The binder covers a surface where acidic helices meet a patch of aromatic and aliphatic side chains, bordered by loops. This surface belongs to a bacterial Activator of Hsp90 ATPase homologue 1/2-like C-terminal domain-containing protein, and the binder is a 121-residue nanobody.

Target sequence: MDELKITTEFDVPPEQVYKAWLSSKLHSEMTGVACEISGKVGGKFRAGDGYIEGVTVELEPNRRIVQKWRSKDFPADAPDSTVEILLFPIDDDGCLFQLFHTGLPAGDGDDYLEGWEEHYLEPMREFFGEFEY

Starting nanobody: EVQLVESGGGLVQAGGFLRLSCELRGSIYGYGTWAWFRQAPGKEREFVAGMGGKPRYAEFVKGRFTISRDNAKSTVYLQMSSLKPEDTAIYFCARGEGWSFRRDEDAFDYWGRGTQVTVSS

Predicted structure:
Amino acid sequence: MDELKITTEFDVPPEQVYKAWLSSKLHSEMTGVACEISGKVGGKFRAGDGYIEGVTVELEPNRRIVQKWRSKDFPADAPDSTVEILLFPIDDDGCLFQLFHTGLPAGDGDDYLEGWEEHYLEPMREFFGEFEY
Amino acid sequence: EVQLVESGGGLVQAGGFLRLSCELRGSIYGYGTWAWFRQAPGKEREFVAGMGGKPRYAEFVKGRFTISRDNAKSTVYLQMSSLKPEDTAIYFCARGEGWSFRRDEDAFDYWGRGTQVTVSS
Repeated sequence: MDELKITTEFDVPPEQVYKAWLSSKLHSEMTGVACEISGKVGGKFRAGDGYIEGVTVELEPNRRIVQKWRSKDFPADAPDSTVEILLFPIDDDGCLFQLFHTGLPAGDGDDYLEGWEEHYLEPMREFFGEFEY
Repeated sequence: EVQLVESGGGLVQAGGFLRLSCELRGSIYGYGTWAWFRQAPGKEREFVAGMGGKPRYAEFVKGRFTISRDNAKSTVYLQMSSLKPEDTAIYFCARGEGWSFRRDEDAFDYWGRGTQVTVSS
């Protein structure tokens, strides 16, 4: 099993990041990839024509999202991985974003880290505007 | 319709440099990986370089070629240096779906028509 951690910042409050992550419309606009998301506990989600799919298992409004997560590249007998997102306010206008992805297939961690950077972080920085201190 | 368009091939002398480009034309869609393959006359097509989470290279080109991408332009590049006559081939750009990288030809859904690279002695 592999795992990864991402820490970055955005120029919007946690509320906007949380809302965008759980909205089909905003998530699709943010990433440039078609997404269908039921933004509630027990809700299913799909991205990239089903390349990614999973279910939301915990929510703390504007602070935390936990999702079971898999891609079509997972071995058929591999269990779903877990994505945990933590959001913290920075001043009035910013958000510290942390993403923990655990339970990835062994040996794939670097591919998924680059995938998160290419397909999520880079587009999200453009969508929200980069926030640096 | 997705189309991959290679460019930058040509005739160069041994020790020379070329930069190949491959542009994806059509709607930008889903997640993908990039690869360059080549086929010399009378030989099977072989993996040269690819890019998923990080660059990967065939053993024979390691250190001489560099793959890179520009996602804003939907373009992948192959910077080739220290070219040898053995590098003479048609170079093909390929695009596969997903985040995980595999070197097999069947991992790639879209292929360009190729660009000729000829390295003279």

All structures and mutation effects here are computed predictions, not measurements. Numbering runs sequentially along each chain, without an antibody scheme.

In the starting design, which is the first lead, binder Y31 (CDR1) and W99 (CDR3) share the patch around target Y51, I52 and H119. Binder R56 (CDR2) and R69 (framework) form salt bridges with target D111 and E118, respectively.

## Candidate 1

If the binder carries G53L/G98L/S100T, does binding get stronger? No, predicted binding weakens greatly. Beforehand, G53 in CDR2 grazes target E114, while in CDR3 G98 grazes target Y51 and D73, and the S100 backbone hydrogen-bonds to D73. The variant has no reliable pose, and no single mutation can be blamed.

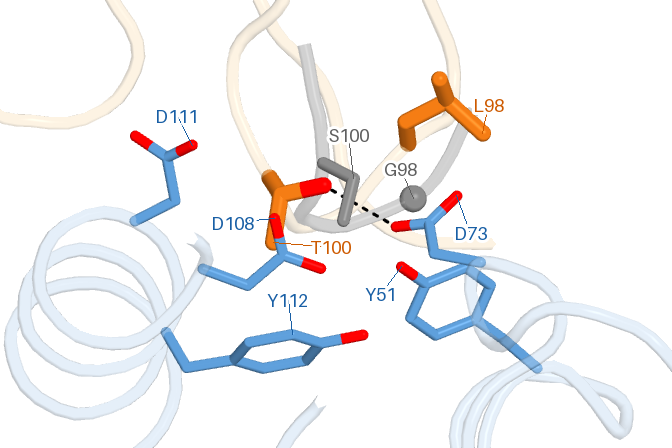
S100T and G98L near target Y51 and D73, with old side chains gray, new ones orange and target residues blue. These views use one predicted model apiece and draw its polar contacts as dashes; a bond that most other predictions lack is treated as absent in the text.

## Candidate 2

Does I28V retain, exceed or fall short of the current lead's binding? It is predicted to fall short. This CDR1 residue has no steady target contact, yet shortening it leaves the pose uncertain. The contacts do not explain why.

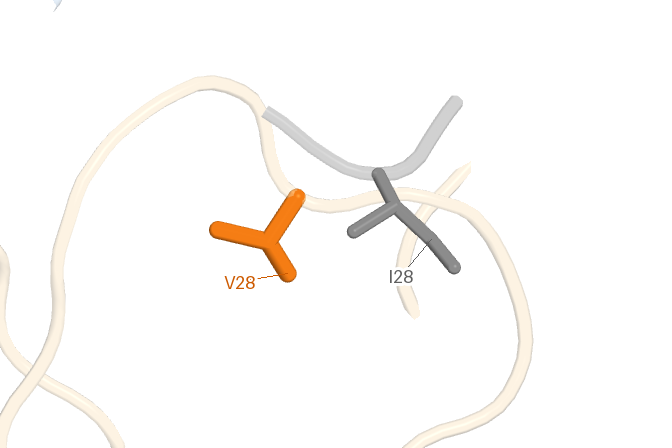
I28V, with no target residue close enough to draw.

## Candidate 3

How does G30D/K54R/G98S alter recognition of the target? Modelled recognition worsens sharply, with no dependable pose. Originally, G30 (CDR1) brushes target V33, K54 (CDR2) brushes target D110, and G98 lies beside target Y51 and D73. Replacing two flexible glycines may strain the loops, but the effects are not separated.

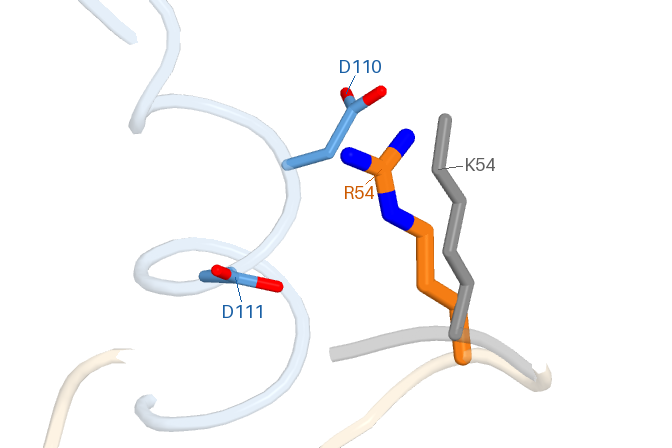
K54R overlaid on the earlier pose, near target D110 and D111.

## Candidate 4

Does G98S alone strengthen binding? No, binding is expected to weaken, and the pose becomes uncertain. The light contact with target Y51 and D73 may depend on a loop shape that glycine adopts most easily.

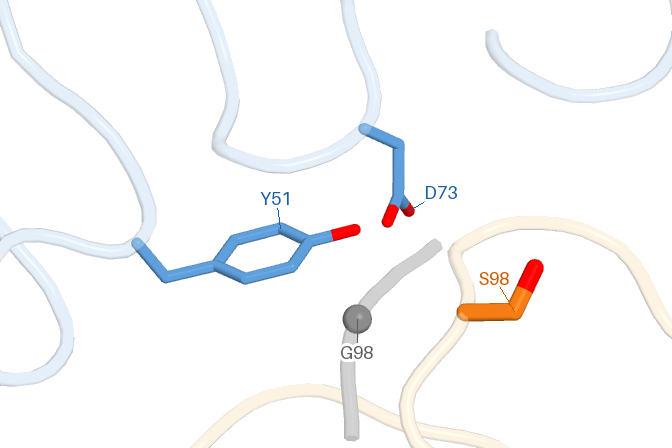
G98S beside target Y51 and D73.

## Candidate 5

Does R56E match, beat or trail the current lead? It trails in predicted binding and has no reliable pose. Glutamate cannot replace arginine's salt bridge to target D111 and probably repels that acid.

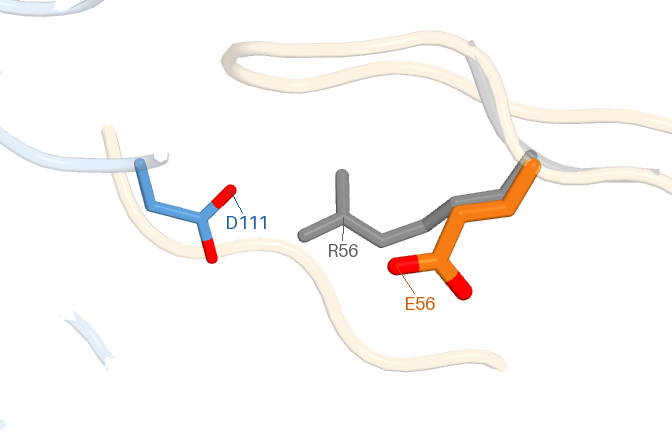
R56E overlaid on the earlier pose, near target D111.

## Candidate 6

What does W99N do to recognition? Computed recognition becomes far worse, with no settled pose. Tryptophan lies against target Y51, I52, W69, Y112, G115, W116, H119 and Y120, and its backbone hydrogen-bonds to Y51. Small, polar asparagine presumably cannot fill this largely aromatic pocket.

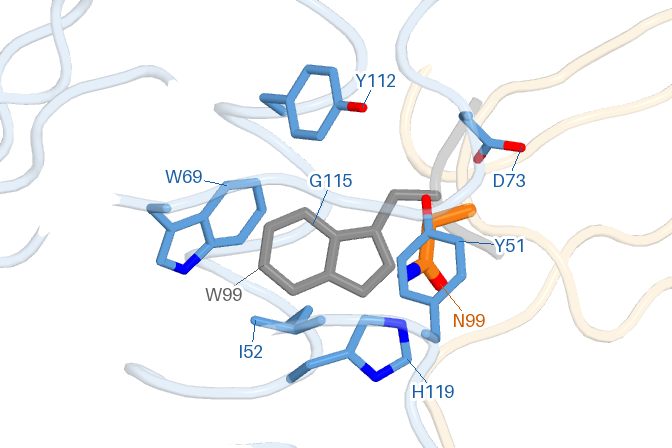
W99N overlaid on the earlier pose, among target Y51, I52, W69, Y112 and H119.

## Candidate 7

If the binder carries only G53L, does binding get stronger? Yes, predicted binding is much stronger, and this becomes the current lead. Where glycine only grazes target E114, leucine rests against E114, E117 and E118 and hydrogen-bonds to E114 through its backbone. Covering the glutamates' carbon stems apparently outweighs binder S100's loss of packing and a backbone hydrogen bond with target D73. Candidate 1's decline therefore likely involves its CDR3 mutations.

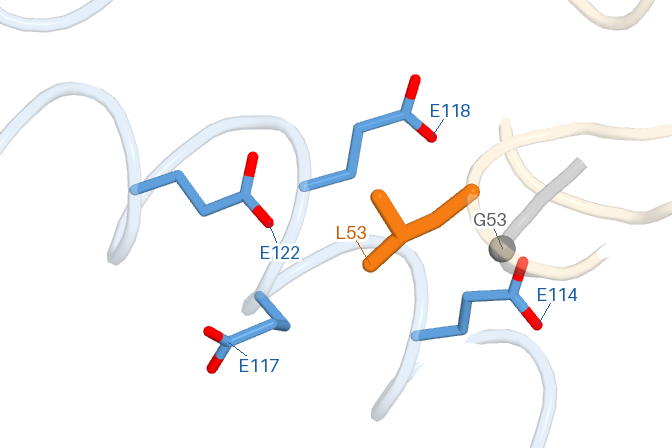
G53L near target E114, E117 and E118, with the old binder overlaid on the new pose.

## Candidate 8

Does G30R/G52S/L53G retain, exceed or fall short of the current lead's binding? It falls far short in the prediction, without a trustworthy pose. Binder G30 only brushes target V33 and G48, and G52 (CDR2) target E114 and E118. Removing leucine's helix contacts is a plausible cause, though the other mutations may contribute.

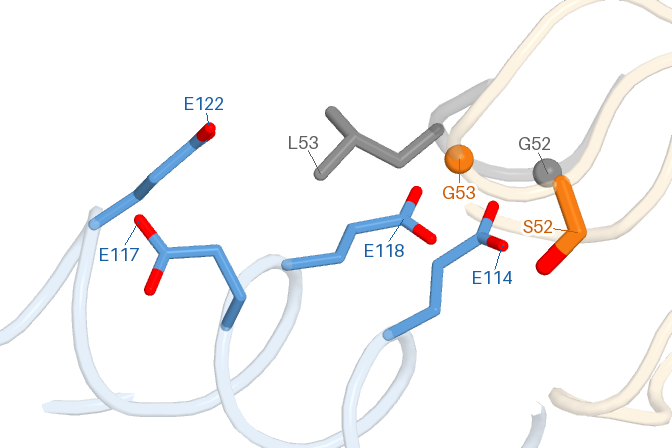
L53G and G52S overlaid on the earlier pose, near target E114, E117 and E118.

## Candidate 9

How does L53I alter recognition? Predicted recognition worsens greatly. Isoleucine still meets target E117 and E118 but loses the packing and backbone hydrogen bond with E114, although binder S100 regains packing against target D73. Branching nearer the backbone seems to fit this helix poorly.

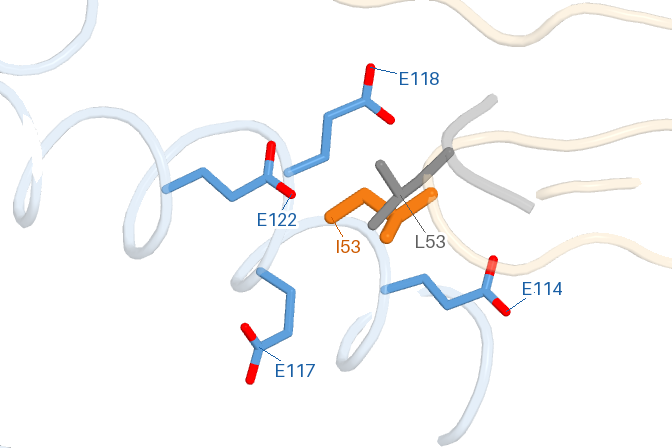
L53I beside target E114, E117 and E118.

## Candidate 10

Does R56I make binding stronger? No, modelled binding weakens. In the current lead, R56 forms a salt bridge with target E114, whereas isoleucine makes no steady contact. Binder L53 and K54 also lose their backbone hydrogen bonds to E114, and L53 its packing there, suggesting that arginine helps hold CDR2 in place.

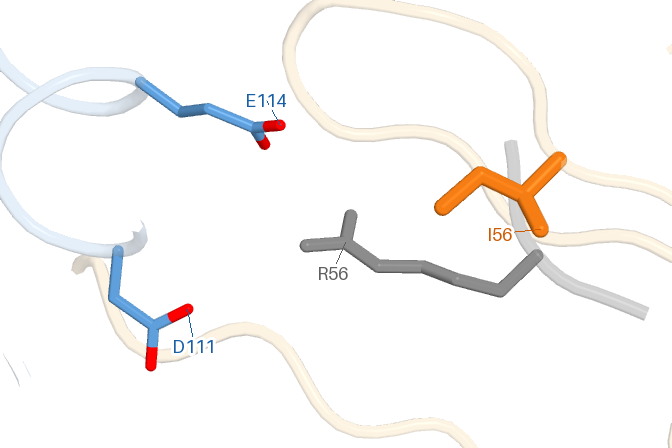
R56I near target D111 and E114.

## Candidate 11

Does F101E match, beat or trail the current lead? Its computed binding trails far behind, and its pose is unresolved. This CDR3 phenylalanine only skims target D111. Glutamate may be repelled there, or the loop may need the ring for support.

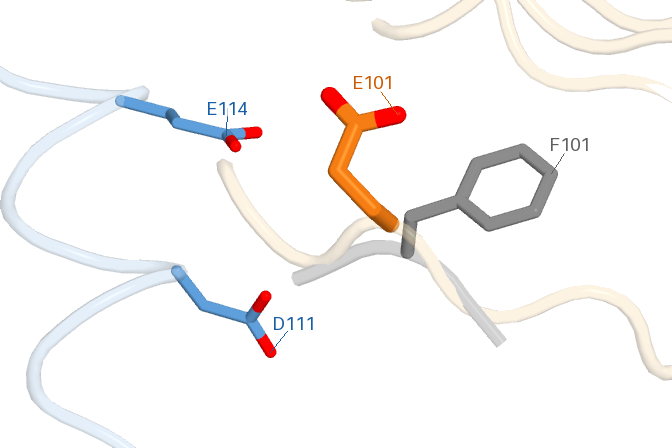
F101E near target D111 and E114.

## Candidate 12

How does S100N change recognition? Predicted recognition improves, making this the current lead. Serine offers a hydrogen bond to target D73, while asparagine nestles against D73, D111 and Y112 and hydrogen-bonds to Y112. The longer amide appears to bridge the target's loop and helix, although binder L53 loses its packing against target E117.

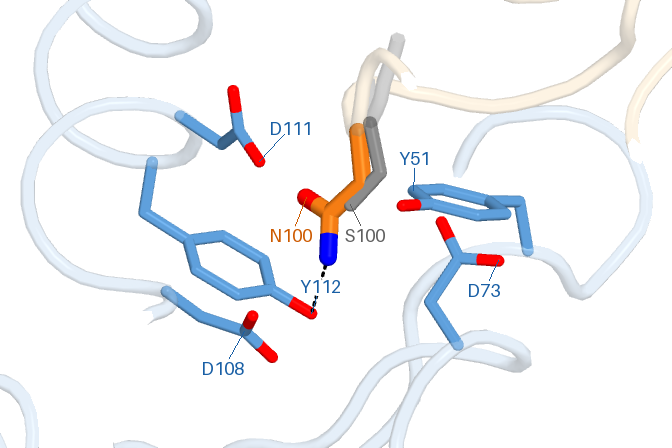
S100N among target D73, D108, D111 and Y112.

## Candidate 13

If the binder carries I28V/Y29L/G30R, does binding get stronger? Yes, it is predicted to strengthen, and all three CDR1 mutations join the current lead. Position 28 still makes no steady contact, but position 29 gains one, with leucine against target G48. Where G30 only brushes target V33 and G48, arginine lies against V33 and hydrogen-bonds to the target T31 backbone. Binder L53 also regains target E117. The wider footprint probably helps, though no mutation earns individual credit.

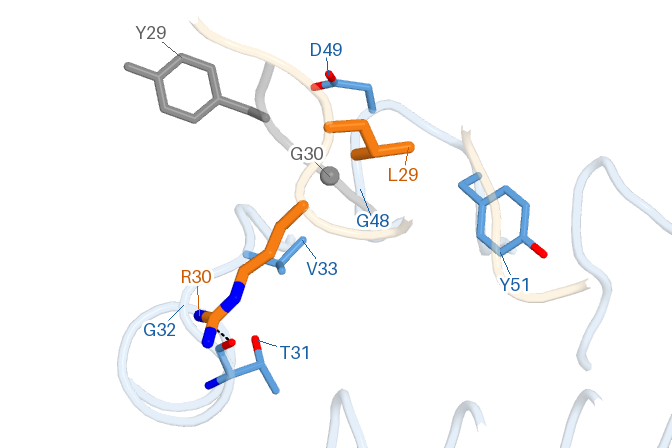
G30R and Y29L near target T31, V33 and G48.

## Candidate 14

Does Y31F/G52E/R56S retain, exceed or fall short of the current lead's binding? It is expected to fall far short, and no reliable pose emerges. Binder Y31 loses its hydroxyl at the aromatic patch, position 52 brings an acid near target E114 and E118, and serine cannot keep arginine's salt bridges to target D111 and E114. Poorer charge matching is plausible but not isolated.

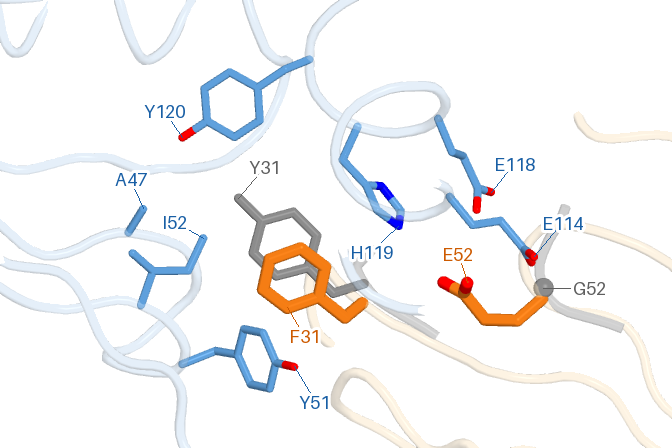
Y31F and G52E overlaid on the earlier pose, near target Y51, E114, E118 and H119.

## Candidate 15

What does L53R do to recognition? Modelled recognition worsens. Arginine keeps contact with target E117 and E118 and adds a salt bridge to E122, but gives up leucine's packing and backbone hydrogen bond with E114. As with isoleucine, losing E114 appears costly.

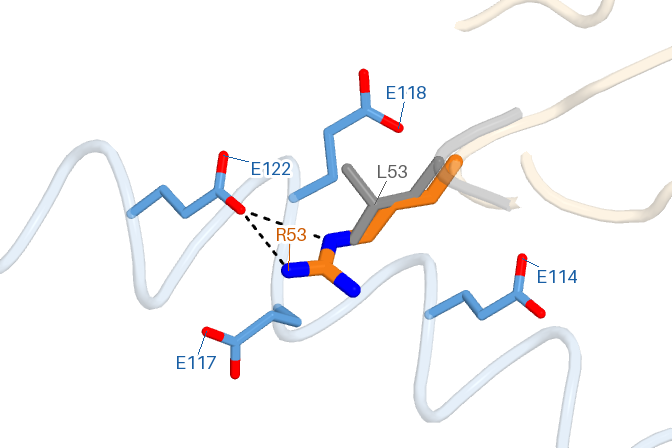
L53R beside target E114, E117, E118 and E122.

## Candidate 16

Does G52L strengthen binding? No, predicted binding drops steeply. Leucine presses against target E114, which glycine only grazes, but binder L29, R30 and N100 lose their packing against target G48, V33 and D111, respectively. Bulk here may shift the other loops out of position.

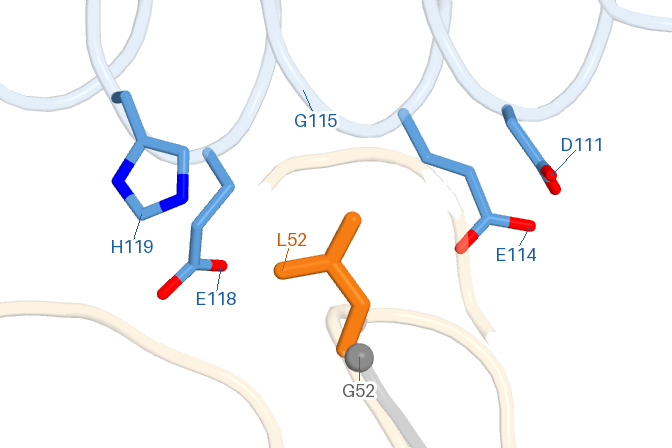
G52L near target E114, G115 and E118.

## Candidate 17

Does Y31F/G32V/G52V match, beat or trail the current lead? It trails far behind in computed binding. F31 keeps tyrosine's contacts and adds target A47 and Y120, position 32 (CDR1) still only skims target H119, and V52 sits more firmly against target E114 and E118.

Binder L29 and W99 gain hydrogen bonds to the target backbone at A34 and Y112, and binder R30 gains a salt bridge to target D49. However, binder L29, R30 and N100 lose packing against target G48, V33 and D73. The resemblance to G52L suggests crowding at position 52 without proving it.

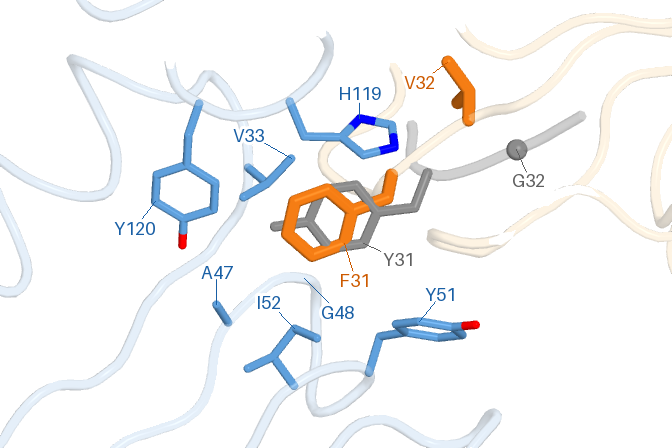
Y31F and G32V near target A47, Y51, H119 and Y120.

## Candidate 18

How does G98H alter recognition? Predicted recognition becomes much worse. Glycine only brushes target Y51 and D73, whereas histidine rests against D73, and binder W99 gains a backbone hydrogen bond to it. These gains do not explain the decline, though a loop that needs glycine would fit every replacement tried here.

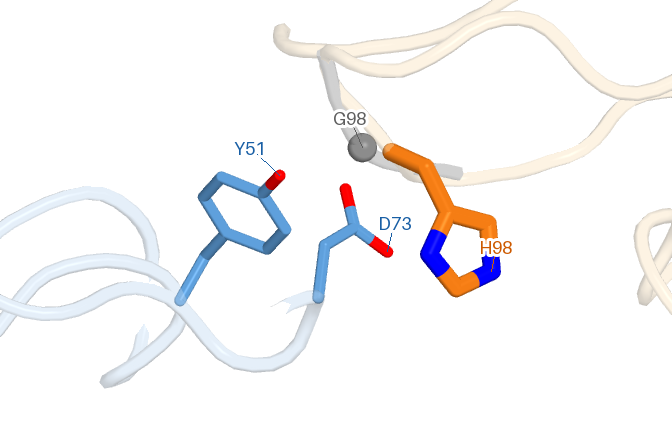
G98H beside target Y51 and D73.

## What the predictions favor

The best design is candidate 13, which carries I28V/Y29L/G30R/G53L/S100N and is predicted, with a confident pose, to bind far better than the start.

Final sequence: EVQLVESGGGLVQAGGFLRLSCELRGSVLRYGTWAWFRQAPGKEREFVAGMGLKPRYAEFVKGRFTISRDNAKSTVYLQMSSLKPEDTAIYFCARGEGWNFRRDEDAFDYWGRGTQVTVSS

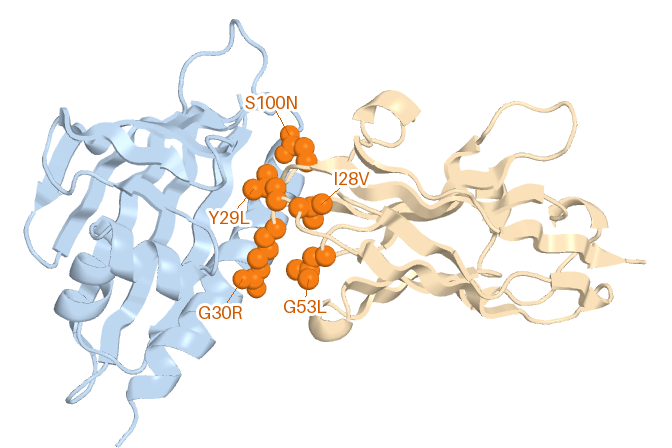
The final complex, with the target pale blue, the binder pale orange and side chains that differ from the start as orange spheres.

The predictions favor an aromatic core, with binder W99 in the target's pocket and Y31 alongside. On the acidic helix, they favor binder L53 against target E114, supported by the binder's K54 backbone and the salt bridges of its R56 and R69, although R69 is never varied. At the edges, they favor a polar amide at binder position 100, and L29 and R30 as introduced together with V28.

They disfavor replacing the binder's glycines at 52 and 98, shrinking W99 to asparagine, removing the positive charge at 56, placing glutamate at 101, or exchanging L53 for isoleucine or arginine. Extra contacts, even salt bridges to this acidic target, need not improve predicted binding when they displace existing ones.